# Fitting a nanobody to an ArsR family regulator from Staphylothermus

The site on this Staphylothermus ArsR family transcriptional regulator poses a mixed chemical problem. One helix ends in exposed backbone groups and runs into a positively charged loop, while the helices nearby present aliphatic and aromatic side chains among lysines and arginines. A binder has to cover the greasy surface without leaving the polar groups stranded.

Target sequence: MDIRRVLESENDPDKLLGDILRVLAMYRKLWVSEIISEIASLRKTLGEEEVGEEQVREALYKLMNENIVVGDRRTRTTFRGSVEEYLVELNITSDLANLINRDERLRKYLTEKYEALKQLSEK

Starting nanobody: DVQLVESGGGLVQPGGSLRLSCAASESDFGYGLAAWYRQGPGEQRELVAVIAFAGFTAYADSVKGRFTISRDNAKNMVYLLMSNLRPEDTAVYYCNRGHEDPWGQGTQVTVSS

Co-folded model of the target and the binder:
Amino acid sequence: MDIRRVLESENDPDKLLGDILRVLAMYRKLWVSEIISEIASLRKTLGEEEVGEEQVREALYKLMNENIVVGDRRTRTTFRGSVEEYLVELNITSDLANLINRDERLRKYLTEKYEALKQLSEK
Amino acid sequence: DVQLVESGGGLVQPGGSLRLSCAASESDFGYGLAAWYRQGPGEQRELVAVIAFAGFTAYADSVKGRFTISRDNAKNMVYLLMSNLRPEDTAVYYCNRGHEDPWGQGTQVTVSS
């Protein structure tokens, strides 16, 4: 997988692969359900089309199969009981770190996150 | 889930410096996104600074150039270095990961001559 192309793409499915990397660059380690929620939030905040949960899962499995992200299947205790879910972390390399640090869409994502957090604190 | 504990507050004169620390209760997860907030007497809690796991930062206009958020991933620590402190910086300071974490006790910063 060409990570530079993925991060530079403005079209799905490569854009979605890139957005998963951006979410994990923001948060480090998230459950699959949290990644799905953050992708939905990112797309909505930027006024972009929603992405289905299954599209996100397929993209995550592709990233896991190529060892770009690491999935650890764990038992998660929820309000309704225990479920099994992947806890996903970015497998960061020097090359990936350099590409992420130059990514303009990630900078925009941080700016939008800052504004969202600011609005929550004012309530 | 993860509990965040603030420390490093105190009484300082105007123009002084303090470094606040934010530690996670569980080392296995470490810090991802982290944010510092503050709440002055009778005021709403306000966002002060944010740092992404990848190191990108954003600041409130009121603290730009005076405050620096930083992280040490090896120690699971996030810091807020406050320089050139002013009386209006007096507040309880809180850290949070920017998702469904409960608020901690905070750490009091008092800037007074």

All structures and outcomes here are computed, so the effects are plausible but untested. Numbering runs sequentially along each chain and follows no antibody scheme.

At the start, the binder's Leu33 in CDR1 and Phe53 and Ala54 in CDR2 hydrogen-bond, backbone to backbone, with the target's Ala25 and Met26. The rest of CDR2 and several framework residues lie along the target's C-terminal helices. Each variant is compared with the baseline, the best design up to that point.

## F53S

The binder with F53S should bind the target far less avidly than the baseline. In CDR2, Phe53 packs against the target's Arg28 and bonds to the backbone of Ala25 and Met26. Serine keeps only glancing contacts, the pose shifts, and the binder's Ala54 loses its backbone bond too. The ring probably holds this loop in register.

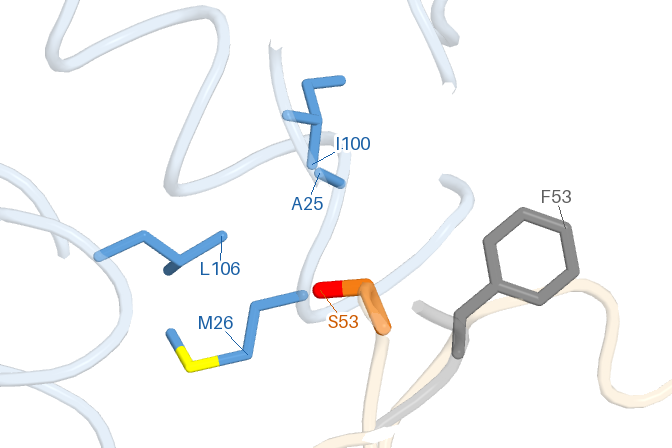
F53S near the target's Ala25, Met26, Ile100 and Leu106, with the old binder laid onto the new pose; the old side chain is gray, the new one orange and the target's residues blue. Here and below, any dashes link polar atoms that lie close in one sampled model; some don't hold up in repeat predictions, and the text doesn't count them.

## G32L

G32L may leave the binder about as potent at binding the target as the baseline. Gly32 in CDR1 only grazes the target's Met26, Tyr27 and Arg28. Leucine packs on the latter two, but in a different pose, and the replacement is not kept.

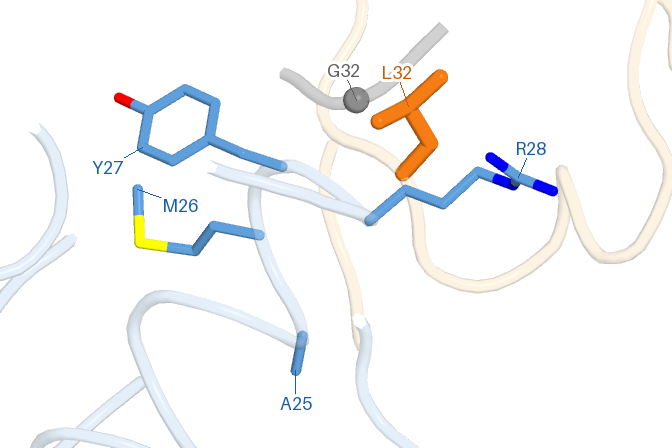
G32L with the target's Ala25, Met26, Tyr27 and Arg28.

## Y31I

With Y31I, the binder is expected to bind more tightly, and this becomes the baseline. Either side chain at this CDR1 position only brushes the target's Arg28. Elsewhere, the binder's Ala58 takes over from Phe56 against the target's Leu110, and its Leu33 leaves the target's Lys113. These contacts do not explain the gain.

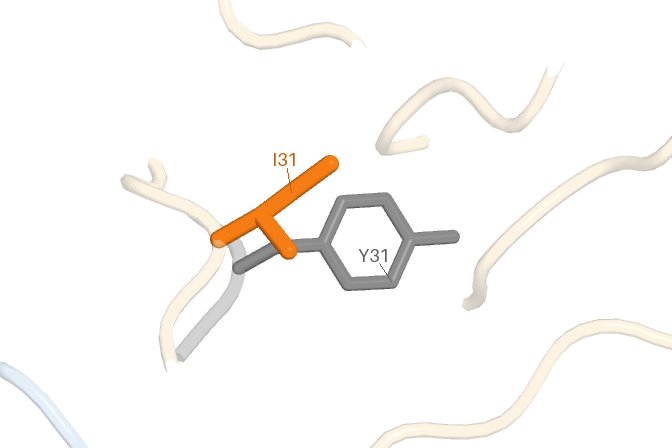
Y31I, with no target residue close enough to be drawn.

## L33Q

The binder with L33Q should bind much less avidly than the baseline. Glutamine preserves this CDR1 position's backbone bond to the target's Met26 and its packing on Met26 and Tyr27. However, the pose shifts, and the binder's Tyr37, Leu47 and Ala52 lose packing, despite a new salt bridge from its Asp61 to the target's Lys118. An amide likely suits this hydrophobic spot poorly.

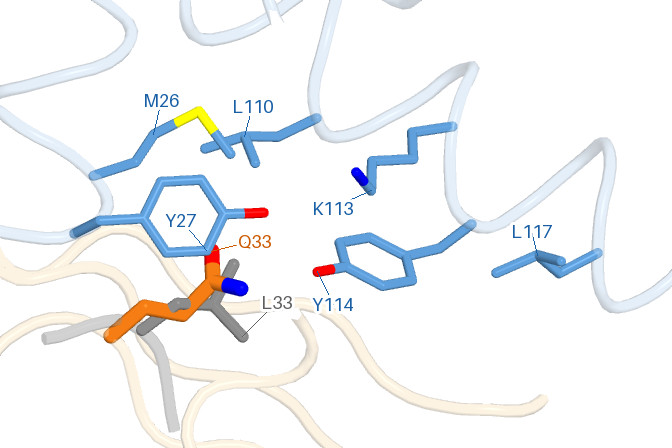
L33Q among the target's Met26, Tyr27, Lys113 and Tyr114.

## A52L/T57P

A52L/T57P may render the binder less potent at binding than the baseline. In CDR2, Leu52 keeps alanine's contact with the target's Met26 and reaches Leu110, while Pro57 gives up threonine's faint touch on Leu110, which the binder's Ala58 also leaves. Crowding or proline's backbone constraint could be responsible, but the pair cannot be separated.

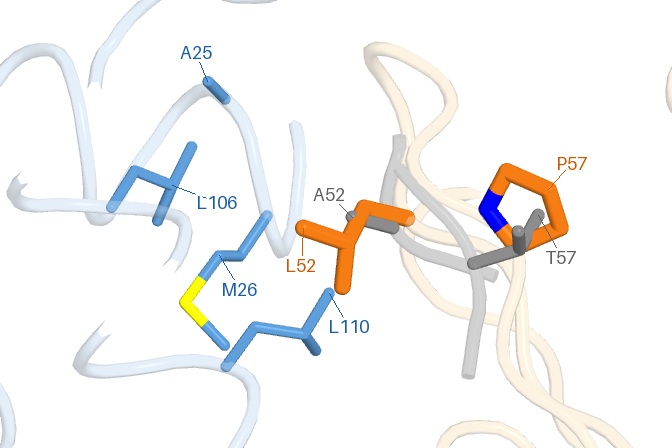
A52L/T57P near the target's Ala25, Met26, Leu106 and Leu110.

## A54V

With A54V, binding is expected to tighten, and the replacement joins Y31I in the baseline. Valine retains alanine's backbone bond and packing with the target's Ala25. It also reaches the target's Ile100, a contact that the binder's Phe56 gives up. The added methyl groups plausibly fill a small hydrophobic recess beside CDR2.

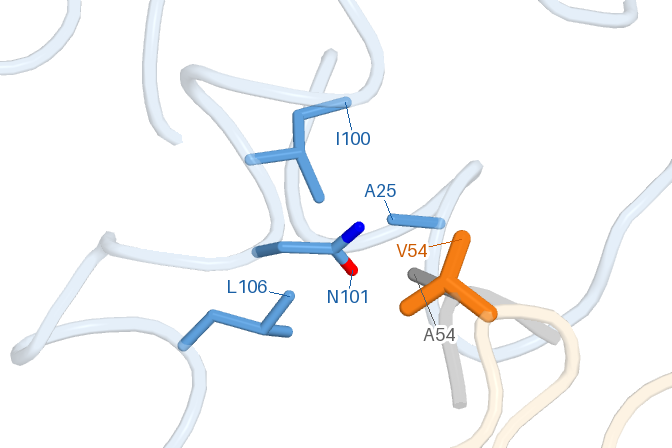
A54V with the target's Ala25, Ile100, Asn101 and Leu106.

## F56Y

The binder with F56Y should bind less avidly than the baseline. Phe56 in CDR2 lies on the target's Asn101, Leu106 and Arg107. Tyrosine keeps these, adds Leu110 and hydrogen-bonds to the Asn101 backbone. The contacts alone do not account for the loss, though stripping water from the hydroxyl may cost more than its bond returns.

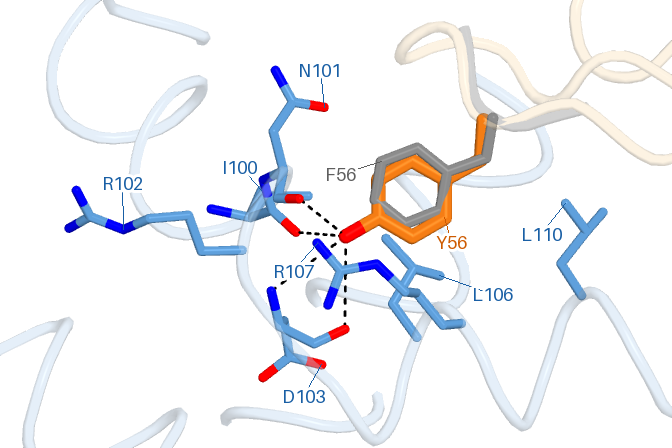
F56Y with the target's Asn101, Leu106, Arg107 and Leu110.

## G32L/Y59N

G32L/Y59N may make the binder far less potent at binding than the baseline. Leu32 again packs on the target's Tyr27 and Arg28. In CDR2, Asn59 makes a backbone bond to the target's Tyr114, which Tyr59 only skims. The framework's Gln44 loses its bond to the target's Glu122. This variant alone cannot apportion the loss.

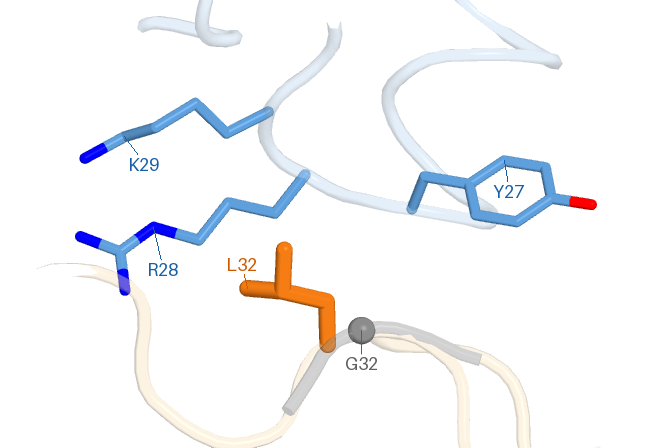
G32L beside the target's Tyr27, Arg28 and Lys29.

## V54T

With V54T, the binder is expected to bind much less tightly. Threonine is nearly valine's shape, with a hydroxyl in place of a methyl. It still packs on the target's Ala25 but loses the backbone bond there and the contact with Ile100, while the binder's Ala52 and Phe56 also lose packing. The recess appears to want a nonpolar occupant.

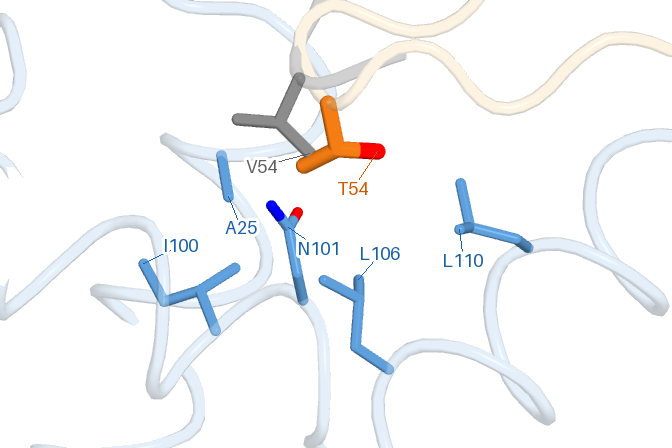
V54T with the target's Ala25, Ile100, Asn101 and Leu106.

## G32L on the Y31I/A54V baseline

The binder with G32L alone should now bind far less avidly than the baseline. Leucine packs on the target's Tyr27, but the binder's adjacent Leu33 loses its backbone bond to the target's Met26, and the framework's Gln44 bond goes again. G32L could therefore account for the loss with G32L/Y59N. Its earlier neutrality came with another background and a changed pose, so glycine's small size or flexibility may matter in this particular arrangement.

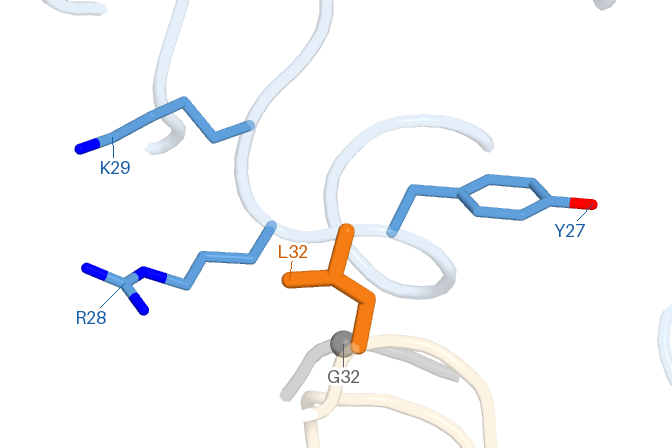
G32L next to the target's Tyr27, Arg28 and Lys29.

## F53L

F53L may render the binder much less potent at binding than the baseline. Leucine packs on the target's Ala25 and Arg28, yet the backbone bonds from binder positions 53 and 54 disappear, as with serine. Hydrophobicity alone seems insufficient, and a flat ring against the arginine may be what positions the backbone.

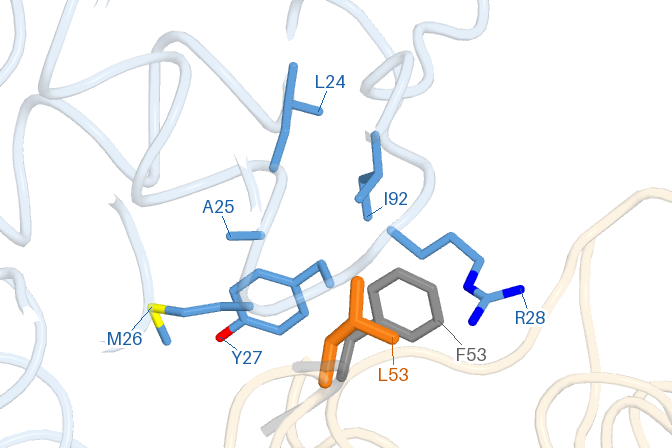
F53L with the target's Ala25, Met26, Tyr27 and Arg28.

## L33K

With L33K, the binder is expected to bind far less tightly. Lysine keeps the backbone bond to the target's Met26 and the packing on Tyr27, and it hydrogen-bonds to Tyr114. However, it no longer packs on Met26, the pose shifts, and framework contacts with the target's Lys118, Ser121 and Glu122 are lost. As with glutamine, a polar tip seems to unsettle the wider interface.

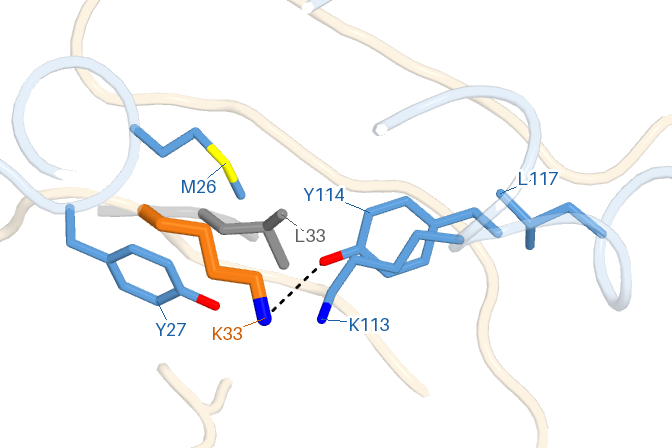
L33K among the target's Met26, Tyr27, Lys113 and Tyr114.

## I31L/Y59F

The binder with I31L/Y59F should bind less avidly than the baseline. Leu31, like isoleucine, hardly reaches the target's Arg28, and Phe59 gains a backbone bond to the target's Tyr114. The contacts offer no explanation, and neither replacement can be singled out.

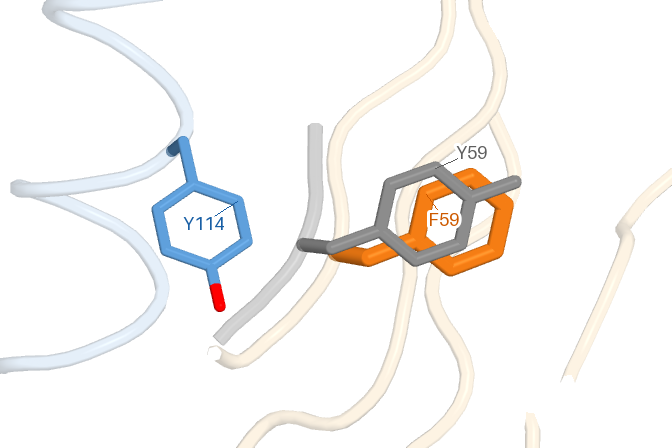
Y59F beside the target's Tyr114.

## D28E

D28E may leave binding potency about level with the baseline, and it is not kept. In CDR1, glutamate retains aspartate's backbone bond to the target's Lys29 and extends to a salt bridge with Arg74. Such a pairing may earn little if water competes for both charges.

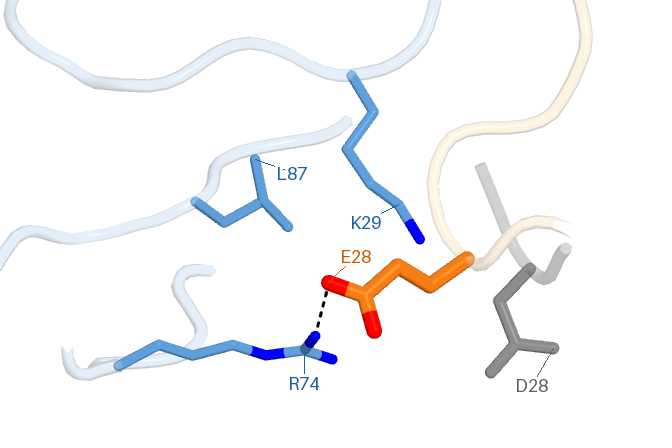
D28E with the target's Lys29, Arg74 and Leu87.

## G32W/V50M

With G32W/V50M, the binder is expected to bind much less tightly. Trp32 spreads over the target's Met26, Tyr27 and Arg28, while Met50 in CDR2 packs on Tyr114 as valine does. The binder's Phe29, Gln44 and Ala52 lose contacts. Bulk at position 32 is a reasonable suspect, although methionine may contribute.

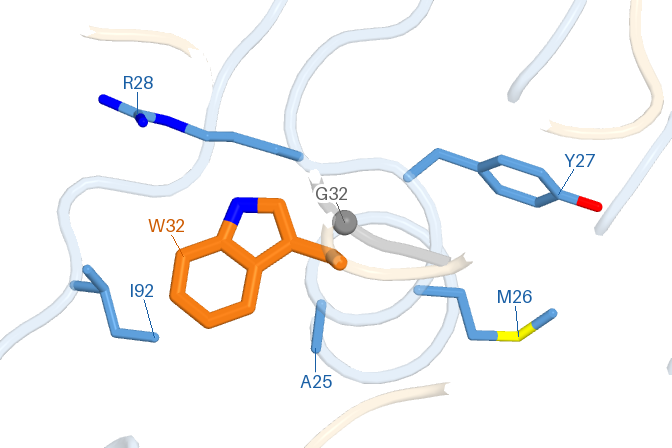
G32W near the target's Met26, Tyr27 and Arg28, with the old binder laid onto the new pose.

## H99R

The binder with H99R should bind about as avidly as the baseline, which stays unchanged. In CDR3, His99 rests on the target's Leu120 and Ser121. Arginine instead packs on Tyr27 and forms a salt bridge with Glu34, apparently an even trade.

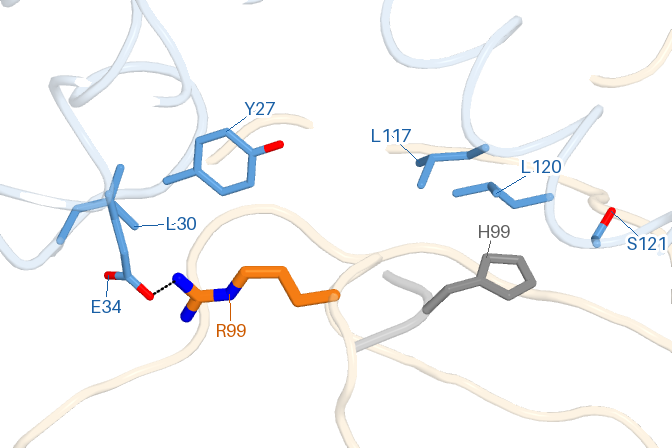
H99R with the target's Tyr27, Glu34, Leu120 and Ser121.

## A58V

A58V may leave the binder roughly as potent at binding as the baseline, and it is not carried forward. Valine at this CDR2 position keeps alanine's contact with the target's Tyr114 and adds Leu110. There seems to be room for the extra bulk but little reward.

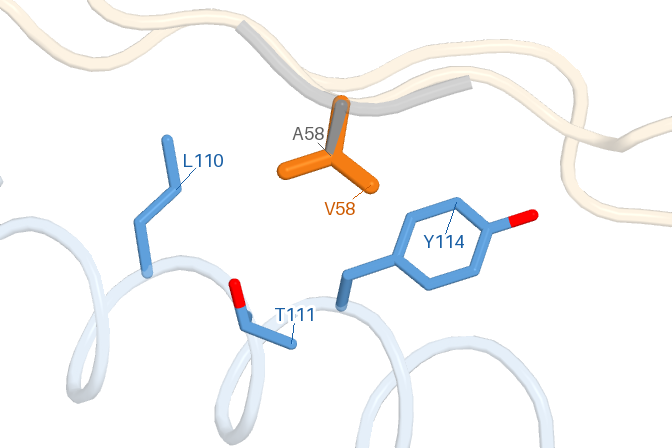
A58V with the target's Leu110, Thr111 and Tyr114.

## G32Y/V54I

With G32Y/V54I, binding is expected to be far weaker. Tyr32 packs on the target's Tyr27 and Arg28 and hydrogen-bonds to the latter. Ile54 keeps valine's contacts and reaches the target's Leu106, but the binder's Phe56 loses both Leu106 and the target's Asn101. Either enlargement could cause crowding, so isoleucine's own effect remains open.

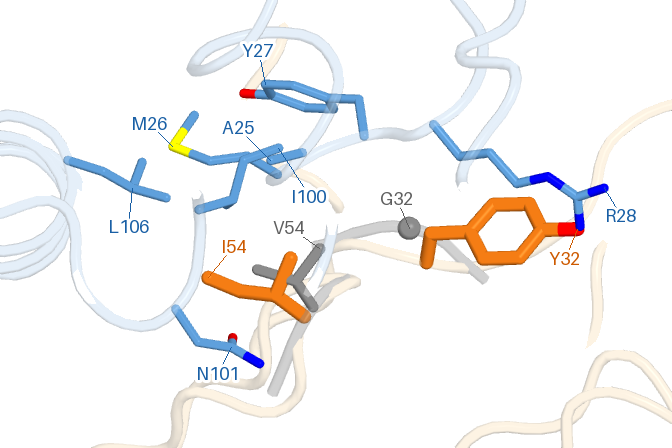
G32Y/V54I with the target's Ala25, Tyr27, Arg28, Ile100 and Leu106.

## G30E/F56I

The binder with G30E/F56I should bind more avidly than the baseline, and both replacements are kept. Gly30 in CDR1 scarcely meets the target's Arg28, whereas glutamate packs against it and forms salt bridges with Arg28 and Lys29. Ile56 keeps phenylalanine's contacts and adds the target's Leu110, while the binder's Thr57 gains a backbone bond to the target's Arg107.

Charge pairing and a snugger CDR2 could both help, and neither is isolated. The predicted gain comes despite like charges drawing close: the binder's Glu30 and Arg71 approach the target's Glu89 and Arg28, respectively.

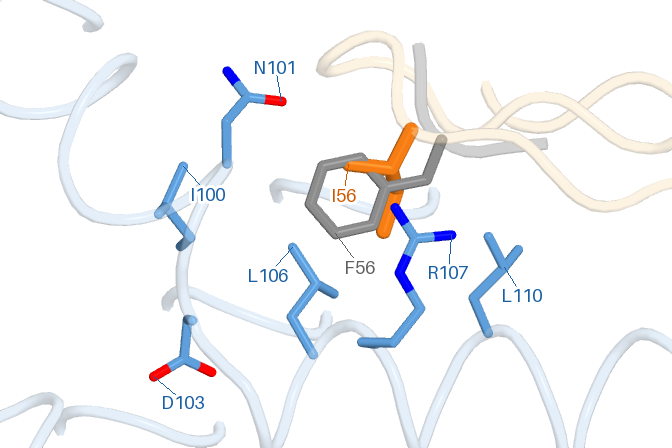
F56I with the target's Asn101, Leu106, Arg107 and Leu110.

## The resulting design

The best design carries G30E/Y31I/A54V/F56I. It is predicted to bind far more tightly than the starting nanobody, with a confidently modelled interface.

Final sequence: DVQLVESGGGLVQPGGSLRLSCAASESDFEIGLAAWYRQGPGEQRELVAVIAFVGITAYADSVKGRFTISRDNAKNMVYLLMSNLRPEDTAVYYCNRGHEDPWGQGTQVTVSS

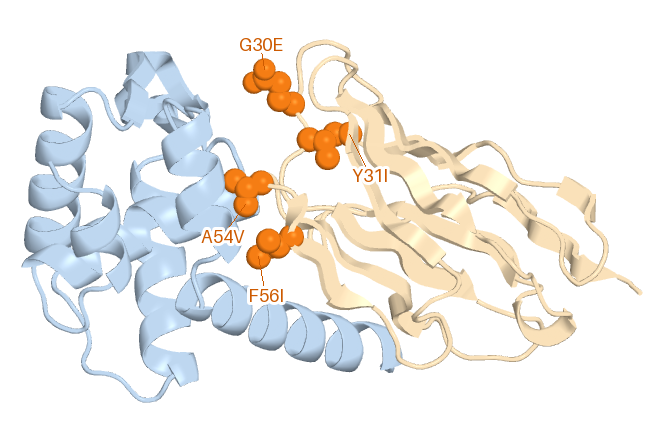
The whole final complex, with the target pale blue, the binder pale orange and the side chains that differ from the start as orange spheres.

## What this target wants

The predictions favor a binder that preserves the backbone bonds from its positions 33, 53 and 54 to the target's Ala25 and Met26. That appears to call for a nonpolar leucine at 33, an aromatic phenylalanine at 53 and a compact, hydrophobic valine at 54 reaching the target's Ile100.

Around this core, they favor glutamate at binder position 30, facing the target's Arg28 and Lys29, together with isoleucine at 56 against its Leu106 and Leu110. Isoleucine is preferred to tyrosine at 31, for reasons the contacts leave unclear. The binder's Tyr37, Leu47, Val50 and Ala58 complete the packing along the target's helix from Leu110 to Ser121, though they are less thoroughly probed.

The predictions argue against polar side chains at binder positions 33 and 54, losing the ring at 53, adding a hydroxyl to the ring at 56, and enlarging Gly32 in this pose. New salt bridges from positions 28 and 99 bring no expected gain, and added contacts seem to count for little when they disturb the backbone pairing.